# Nanobody substitutions at a mixed-charge site on a bacterial DNA ligase

The site posed a problem of mixed chemistry. Nonpolar side chains lay among acidic and basic ones, so a binder had to cover greasy surface without burying charges that lacked partners. The target was an ATP-dependent DNA ligase from an Acidobacteriota bacterium, possibly a single domain of it, and the binder was a 125-residue nanobody. All structures and outcomes here came from computational prediction of the interface, and none from laboratory measurement.

Target sequence: MTHTCFVCGWSEPRGSRPFFAALLLGIPDEQGELRYVGRVASGFTDAQLGLVWKQLQALKSRTSPLAVIPETKERAHWVKPKLAVRVQFSGWMKDGRLRRPVFEGLEIDARRERAHKERSAIAADATRRD

Starting nanobody: EVQLLESGGGLVQPGGSLRLSCAASGRTFSLLIMGWFRQAPGKGREFVATIILILGSTYYGDSVKGRFTISRDNSKNTAYLQMNSLRAEDTAVYYCAASEHFGRYISDPNEYEYWGQGTQVTVSS

In silico complex, binder last:
């Protein structure tokens, strides 16, 4: 099973793991408020860890975007929920959390690249008469 | 920066229909949500509807559920609000709103970064 989730924060790493231990995930509920659905700690390549962590630094927030702030073992660092990620999971737990989620990638990267190319083409047309 | 260009407001009879459009330009590939708020005379801005662009999920204020439908044409970076079964209490200035991130409350106008100029919808006999 696969689901798109928003990154609401990260947890501090333990031991030798760089950047973050896990991404803290939210999904909008029926009222449009972000509900915590668990953490994803696996499925990242080394390159993905660094790229995601760099984007998280630009999104830092002092307050949680989650409707109910979860208790976490590691300290949580909150972010503005701009990053959407795909996760694979084995099913829904009774409390509504993802069972065994695995990171598959950032969903918005391909859209951002296409839109950037289109904007660059429009801007080039607008200035070519100079 | 993102610019929102609204159209489609007007005068309509009770029970009638109207469709609002909101075209986004600029860095539209980074938008996460688009929606509408409305403001009647003497009142604050009321949440009408929002669509989460990468999910396609839609959300509606209680007063418009079942009557209004928000949608999007991805090829045109345009959101639409189809308003059916219009009532006198739907009379308001309708503002398109958008944000590059998901806020704590999708119904809170302070969570939206970009706003259109507003278009008047009047429902009168």
């Amino acid at each position: 099973m696969t689901h798109t989730c928003f990154v609401c924060g990260w947890s501090e790493p333990r031991g030798s793991r760089p950047f973050f231990a896990a991404l803290l995930l939210g999904i909008p509920d029926e009222q449009g408020e972000l509900r915590y659905v668990g953490r994803v700690a696996s499925g990242f390549t080394d390159a993905q860890l660094g790229l995601v962590w760099k984007q998280l630094q630009a999104l830092k927030s002092r307050t949680s975007p989650l409707a109910v702030i979860p208790e976490t073992k590691e300290r949580a660092h909150w972010v503005k929920p701009k990053l959407a990620v795909r996760v694979q999971f084995s099913g829904w737990m009774k409390d509504g959390r993802l069972r065994r989620p695995v990171f598959e990638g950032l969903e918005i990267d391909a859209r951002r690249e296409r839109a950037h190319k289109e904007r660059s083409a429009i801007a080039a047309d607008a200035t070519r008469r100079d | 920066e993102v610019q929102l260009l609204e159209s489609g407001g007007g005068l309509v009879q009770p029970g009638g229909s109207l469709r609002l459009s909101c075209a986004a330009s600029g860095r539209t590939f980074s938008l996460l949500i688009m929606g509408w708020f409305r403001q009647a005379p003497g009142k604050g801005r009321e949440f009408v509807a929002t669509i989460i662009l990468i999910l396609g999920s839609t959300y509606y204020g209680d007063s418009v559920k079942g009557r209004f439908t928000i949608s999007r044409d991805n090829s045109k970076n345009t959101a639409y609000l189809q308003m059916n079964s219009l009532r006198a209490e739907d009379t308001a200035v309708y503002y398109c709103a958008a944000s590059e991130h998901f806020g704590r409350y999708i119904s809170d106008p302070n969570e939206y970064e970009y706003w259109g100029q507003g278009t008047q919808v009047t429902v009168s006999s």

Residues were numbered sequentially along each chain, without an antibody numbering scheme. In the starting model, the nanobody's first binding loop, CDR1, reached the target helix around Arg112. CDR2 covered target Phe6 and Pro28 and the turn from Asp29 to Gly32, while CDR3 lay against target Phe6, Gly32 to Leu34, Ala67 and Lys80 to Lys82. A script chose the substitutions, and each variant was built on, and compared with, the best design so far.

## The target helix around Arg111

The first variant, Phe29→Asn in CDR1, scored below the starting design in predicted affinity. The phenylalanine had rested against target Arg112 and Ala115, whereas the asparagine only grazed Ile108 and Arg111. Binder Ile52 also lost contact with target Phe6. An arginine offers a long hydrocarbon stem beneath its charged tip, and a short polar amide was probably ill suited to covering it.

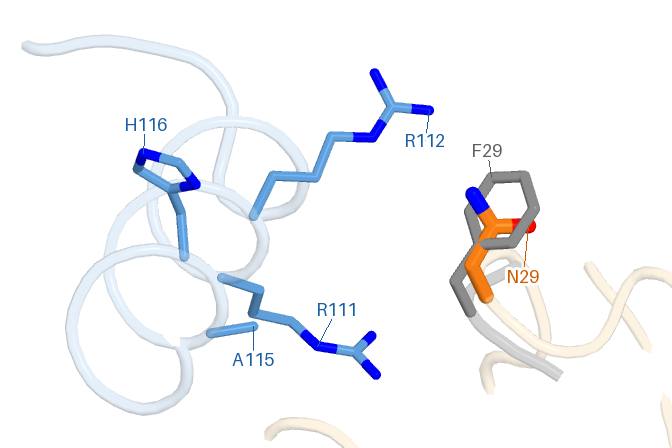
Phe29→Asn near target Arg111, Arg112, Ala115 and His116, with the old side chain in gray, the new one in orange and target residues in blue. These views use one predicted model apiece and draw its polar contacts as dashes; a bond that most other predictions lack is treated as absent in the text.

Leu53→Val in CDR2 left predicted affinity about level, and it was not carried forward. The leucine had only brushed target Arg111, and the valine made no lasting contact. The nanobody shifted on the target, separating binder Ile54 from Arg111 and binder Arg104 from Ala67. The contacts did not explain why these losses cost so little.

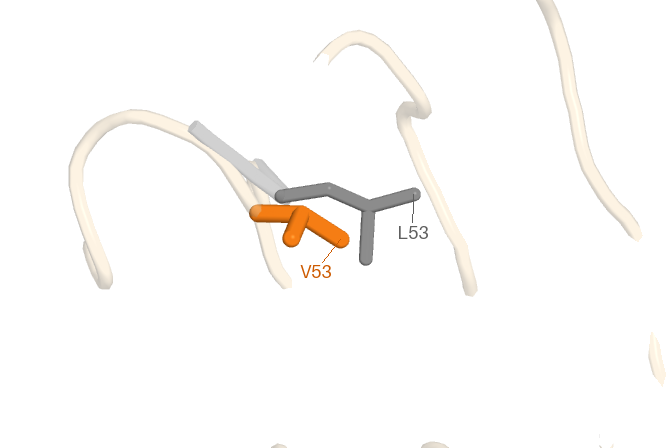
Leu53→Val, with no target residue near enough to be drawn.

## CDR3 beside target Gly32 and Glu33

With Ile106→Asn, predicted affinity fell. The isoleucine had sat at the fringe of target Gln31 and Gly32, and the asparagine formed a hydrogen bond to the Gly32 backbone. Binder Phe29 gained contact with target Ile108, but binder Arg104 no longer leaned on Ala67. An exposed hydrogen bond competes with water, which may be why the new one brought no net benefit.

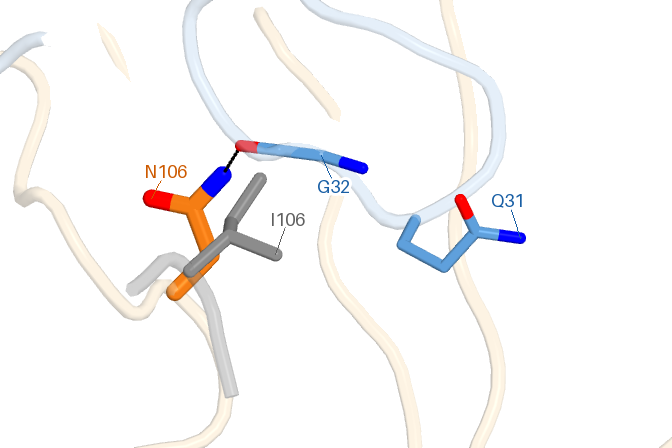
Ile106→Asn beside target Gln31 and Gly32.

The double substitution Tyr105→Phe and Ile106→Pro gave a much poorer predicted binder. Tyr105 had lain against target Glu33, but the variant could not be placed reliably on the target, so its contacts were unknown. Proline restricts the backbone and might have distorted CDR3, although its effect could not be separated from the loss of the tyrosine hydroxyl.

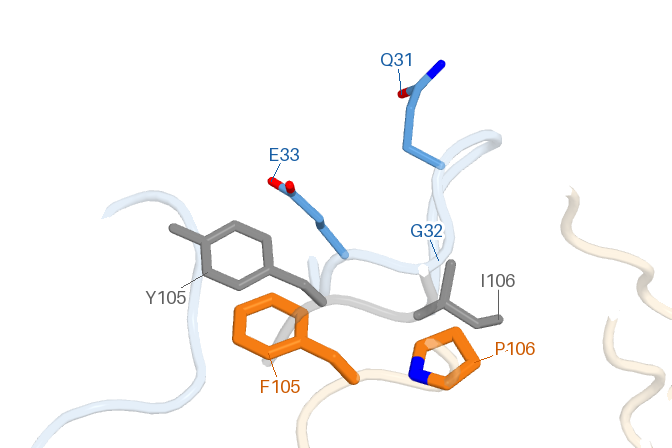
Tyr105→Phe and Ile106→Pro with target Gln31, Gly32 and Glu33.

Phe29→Asn combined with Ile106→Tyr scored far below the starting design. Here too the prediction settled on no dependable arrangement of the complex. Asn29 alone had already lowered predicted affinity, and the larger fall suggested a further cost from a bulky ring beside target Gln31 and Gly32. Tyr106 was not tested alone, however.

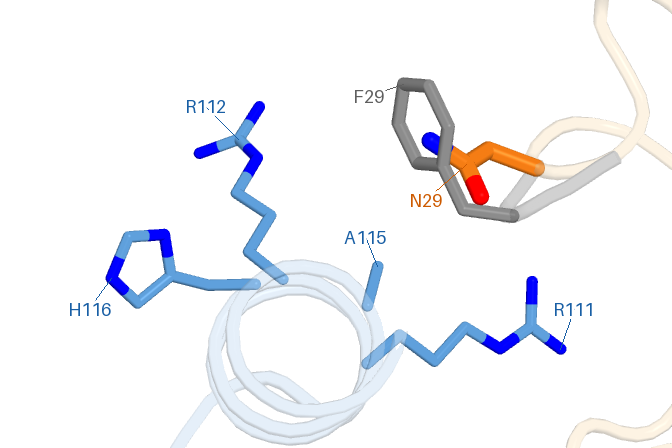
Phe29→Asn, one of this variant's two substitutions, near target Arg111, Arg112, Ala115 and His116.

Predicted affinity fell steeply with Arg104→His. The arginine had formed a salt bridge with target Glu33, and had both touched Ala67 and hydrogen-bonded to its backbone. With histidine, the placement of the nanobody became uncertain. Histidine is shorter and mostly uncharged at neutral pH, so it probably could neither span these two parts of the target nor pair as well with the glutamate.

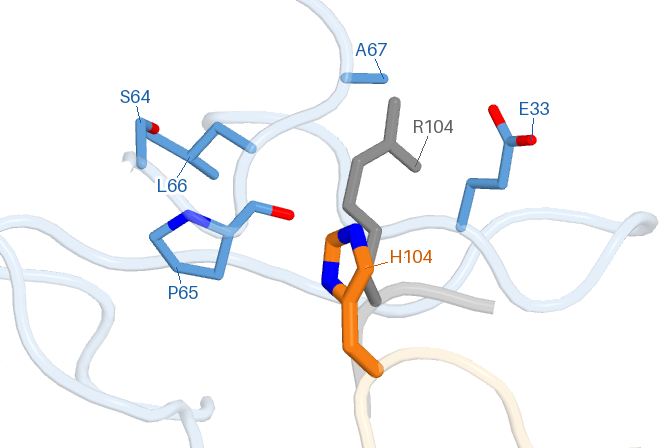
Arg104→His with target Glu33 and the loop from Ser64 to Ala67.

## The helix face and the patch around target Phe6

Phe29→Ser was a poorer predicted binder than the starting design. Serine kept no consistent contact with the helix where phenylalanine had covered target Arg112 and Ala115, and binder Ile52 and Phe102 both came away from target Phe6. As with asparagine, a small polar residue here appeared to loosen the interface well beyond its own surroundings.

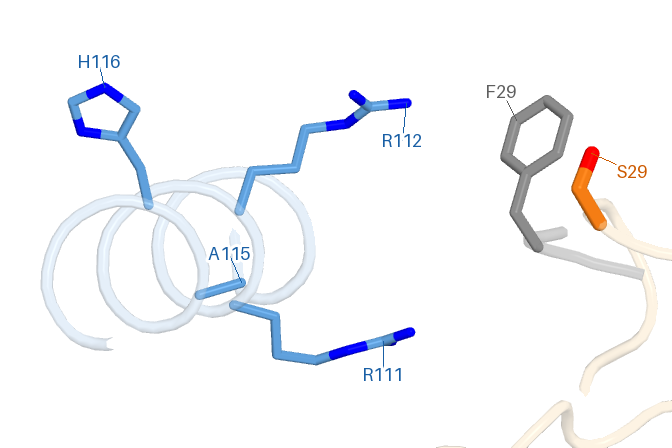
Phe29→Ser near target Arg111, Arg112, Ala115 and His116.

Predicted affinity rose with Phe102→Tyr and Tyr105→Lys, and this variant became the best design so far. Like the phenylalanine, Tyr102 lay among target Phe6, Pro28, Gly32 and Leu34 and made a main-chain hydrogen bond with Pro81. Its side chain no longer rested on Pro81 in this model, but it added a hydrogen bond to the Gly32 backbone. Lys105 only skimmed target Glu33, while binder Leu55 lost Phe6 and binder Arg104 lost Ala67. A hydroxyl added to an already well-seated ring was a plausible source of the gain, but neither substitution was tested alone.

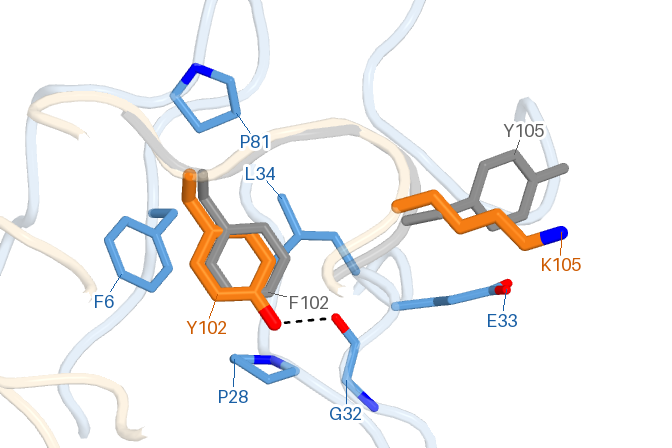
Phe102→Tyr and Tyr105→Lys with target Phe6, Pro28, Gly32, Glu33, Leu34 and Pro81.

Tyr102→Gly scored below this new reference in predicted affinity. The main-chain hydrogen bond to target Pro81 survived, as it needed no side chain, but the ring's contacts and the bond to Gly32 vanished. Binder Arg104 picked up target Thr63 and Pro65, and binder Lys105 settled against Glu33. These peripheral gains apparently did not make up for uncovering the nonpolar patch.

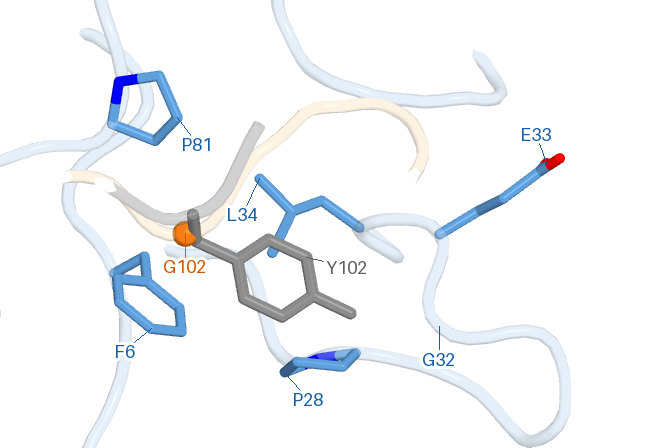
Tyr102→Gly at the patch formed by target Phe6, Pro28, Gly32, Leu34 and Pro81.

Phe29→Ile produced a better predicted binder and was carried forward. In the design containing Tyr102 and Lys105, Phe29 had engaged the helix only through a backbone hydrogen bond to target Arg111. Isoleucine kept that bond and nestled against Ile108, Arg111 and Arg112, while binder Arg104 gained contact with target Pro65. Taken with the asparagine and serine results, this suggested that the helix favored a nonpolar side chain, and that a compact branched one fitted better than a ring in this setting.

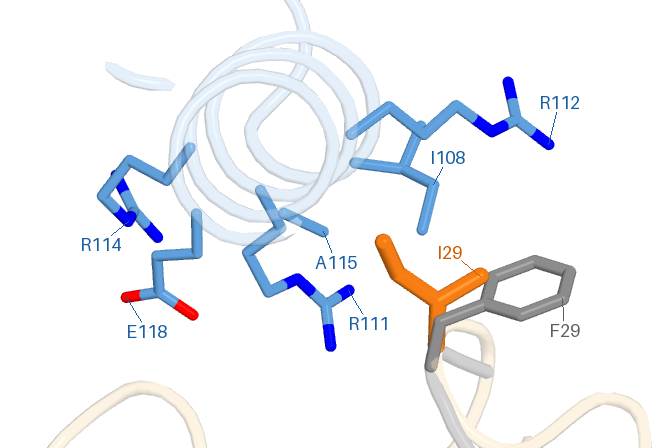
Phe29→Ile by the target helix, including Ile108, Arg111, Arg112 and Ala115.

For Tyr102→Arg, predicted affinity was much lower. Arginine reproduced the hydrogen bonds to target Gly32 and Pro81 and touched Phe6, Leu34 and Pro81, and binder Arg104 regained Ala67. The close fit against Pro28 and Gly32 was lost, however. Hydrogen bonds alone were evidently not enough, and the likely penalty was a charge drawn out of water into nonpolar surroundings.

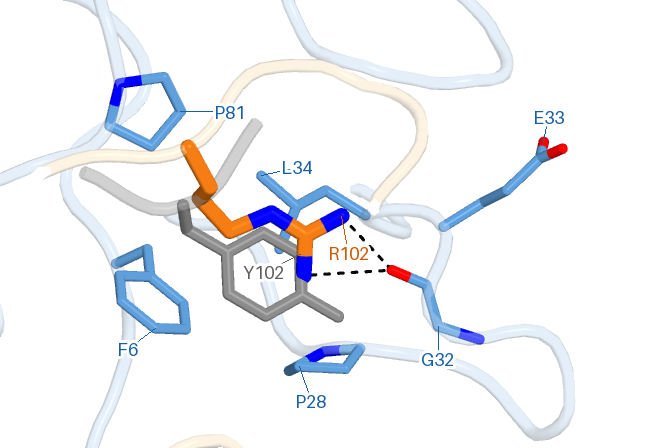
Tyr102→Arg among target Phe6, Pro28, Gly32, Leu34 and Pro81.

## Target Lys80 to Lys82 and the flanking surfaces

His101→Ile in CDR3 raised predicted affinity and gave a new best design so far. The histidine had by this stage touched only target Lys82, whereas isoleucine lay against Lys80 and Pro81. The proline ring and the lysine's methylene chain offer hydrocarbon surface, which probably suited an aliphatic side chain even in this positively charged stretch.

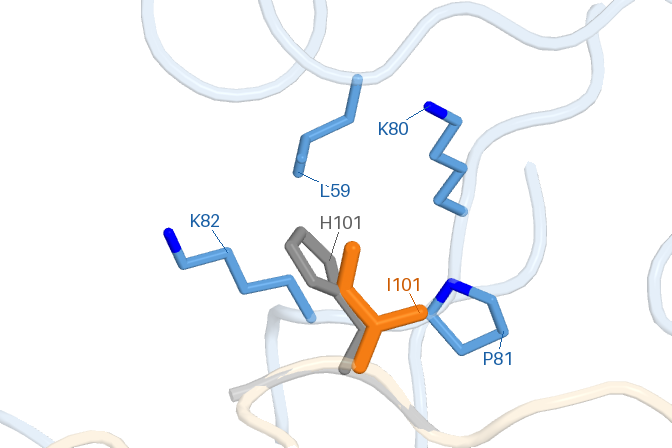
His101→Ile near target Leu59, Lys80, Pro81 and Lys82.

Ser30→Trp together with Ile101→Tyr lowered predicted affinity. The nanobody sat differently, with Trp30 against target Lys82, whereas the serine had been loosely near Ile108 and Arg111. Tyr101 left Lys80 and Pro81 for target Phe6, Pro28, Gly32 and Leu34, and took up the Gly32 hydrogen bond, a role Tyr102 had played in the parent. Binder Thr28 and Asn77 reached target Arg111 and Leu55 regained Phe6, but binder Ile29 and Ile54 lost their side-chain contacts with Arg111, and Leu32 lost Phe6. The two large rings seemed to favor a less satisfactory arrangement, though neither could be singled out.

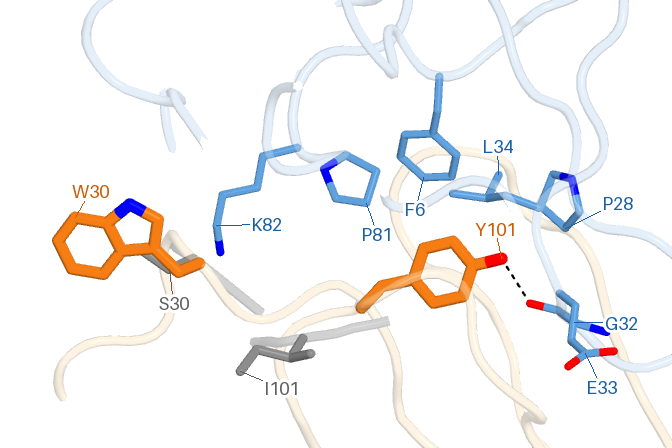
Ser30→Trp and Ile101→Tyr, with the old binder overlaid on the new pose, near target Phe6, Pro28, Gly32, Leu34, Pro81 and Lys82.

Leu31→Glu with Tyr59→Arg scored far below the best design so far. Glu31 formed a salt bridge with target Arg112 and touched Ile108, but the backbone hydrogen bond from Leu31 to Arg111 was gone, as was binder Ile29's hold on both arginines. In CDR2, Arg59 kept the hydrogen bond to the target Asp29 backbone but lost the tyrosine's contact with Glu30, Gln31 and Gly32. Binder Leu53, Ile54 and Leu55 gained contacts with target Arg111, Ala84 and Phe6, respectively. Both new charges looked complementary to the target, yet the pair apparently sacrificed a close fit that mattered more.

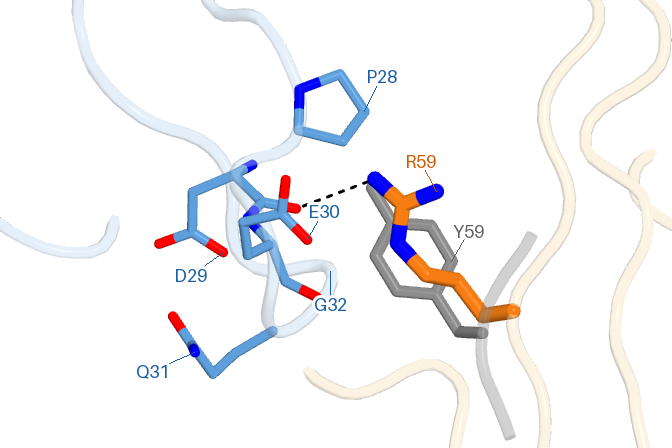
Tyr59→Arg, one of this variant's two substitutions, along target Pro28 to Gly32.

A large fall in predicted affinity followed Leu32→Phe with Lys105→Arg. Binder Phe32 kept the leucine's contacts with target Phe6 and Lys82 and added Ala84, while Arg105 lost the lysine's faint contact with Glu33. Binder Ile101 moved from target Lys80 toward Lys82. Crowding by the larger ring was possible, but these modest changes did not account for the size of the fall.

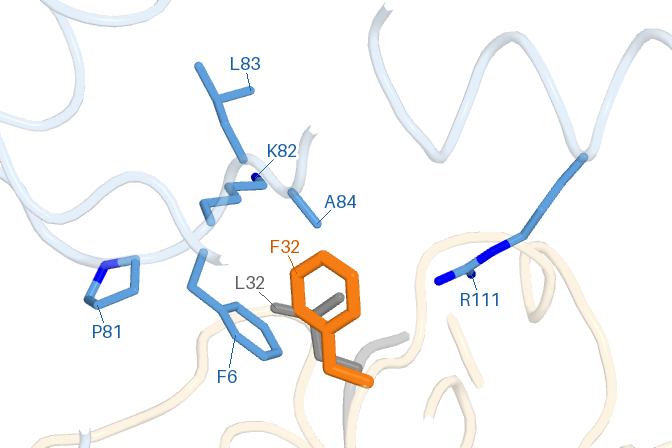
Leu32→Phe, one of this variant's two substitutions, near target Phe6, Pro81 to Ala84 and Arg111.

## The Asp29 turn and the CDR3 contact surface

Tyr59→Ser made a poorer predicted binder. Serine lost the hydrogen bond to the target Asp29 backbone and came only lightly against Glu30, Gln31 and Gly32. Although it also carries a hydroxyl, it was presumably too short to deliver that group or to cover the turn. Arginine had kept the bond in the earlier double variant, but only tyrosine supplied both the bond and the broad contact.

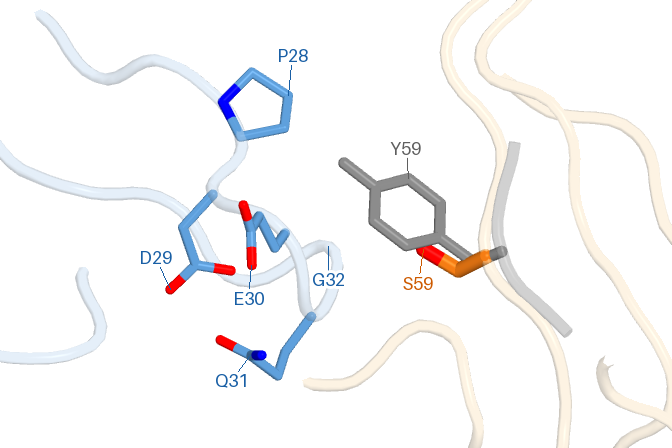
Tyr59→Ser beside the target turn from Pro28 to Gly32.

Predicted affinity was lower with Ile101→Gln and Ile106→Ser. Gln101 kept target Lys80 and Pro81 and also reached Lys82. Ser106 gave up the contact that isoleucine now made with target Gly32, and binder Arg104 lost Pro65. Replacing hydrocarbon with polar groups may have been costly at either position, in line with the single substitutions at 101 and 106, but their shares could not be separated.

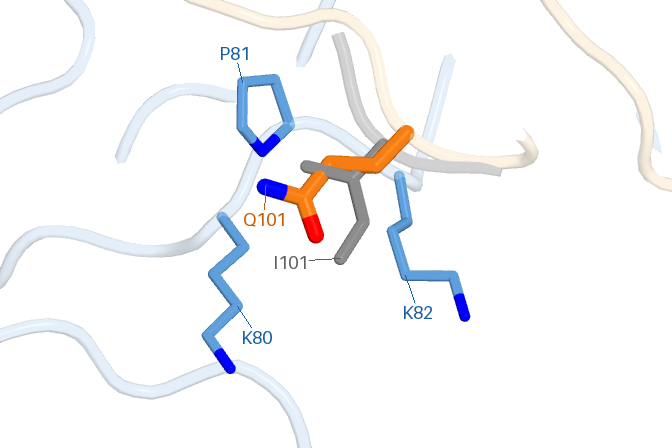
Ile101→Gln, one of this variant's two substitutions, against target Lys80, Pro81 and Lys82.

Tyr102→Glu lowered predicted affinity sharply. Glutamate retained the main-chain bond to target Pro81 and touched Phe6 and Leu34, but lost the side-chain contacts with Pro28, Gly32 and Pro81 and the hydrogen bond to Gly32. Either sign of charge had thus caused a large fall, whereas removing the side chain had caused a more moderate one in an earlier design. This suggested that burying a charge here cost more than leaving the space unfilled.

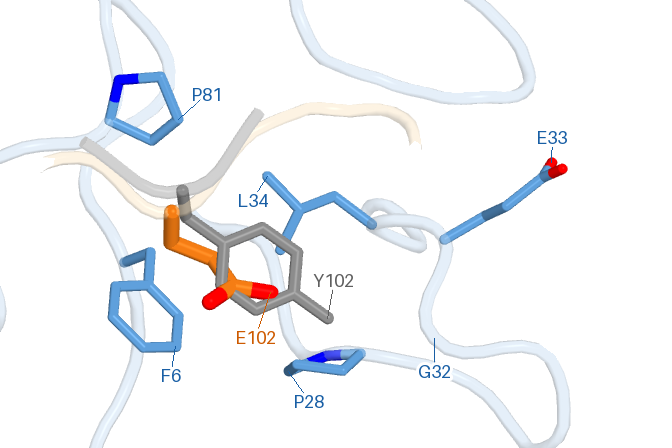
Tyr102→Glu among target Phe6, Pro28, Gly32, Leu34 and Pro81.

## The resulting interface

The best design overall carried Phe29→Ile, His101→Ile, Phe102→Tyr and Tyr105→Lys. Its predicted affinity was far higher than that of the starting nanobody, and its interface was modelled with confidence.

Final nanobody: EVQLLESGGGLVQPGGSLRLSCAASGRTISLLIMGWFRQAPGKGREFVATIILILGSTYYGDSVKGRFTISRDNSKNTAYLQMNSLRAEDTAVYYCAASEIYGRKISDPNEYEYWGQGTQVTVSS

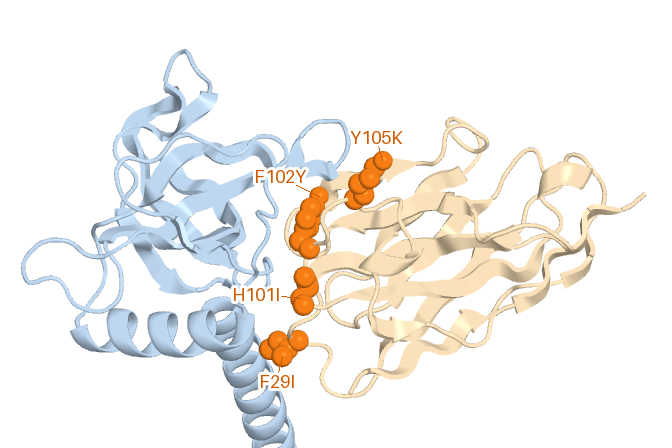
The final complex, with the target in pale blue, the nanobody in pale orange and the side chains that differ from the start as orange spheres.

The predictions favored an uncharged aromatic residue at binder position 102, covering target Phe6, Pro28 and Leu34, with tyrosine also bonding to the Gly32 backbone. They favored isoleucine at 29 against target Ile108 and the stems of Arg111 and Arg112, and isoleucine at 101 against Lys80 and Pro81. Tyrosine at 59 suited the Asp29 turn, arginine at 104 paired with Glu33, and isoleucine at 106 outscored every variant that replaced it. Binder Leu32, Ile52, Ile54 and Leu55 completed the nonpolar cover around target Phe6 and Pro28, and Glu100 formed a salt bridge with Lys82, though none of these was varied alone.

The predictions disfavored a charge or glycine at 102, small polar residues at 29, 59 and 106, and histidine at 104. Variants that added bulky rings at 30 and 101, or at 32, also scored lower, although each carried two changes. Despite its many charges, this site mainly rewarded well-fitted nonpolar side chains, and a new hydrogen bond or salt bridge did not by itself ensure a better predicted binder.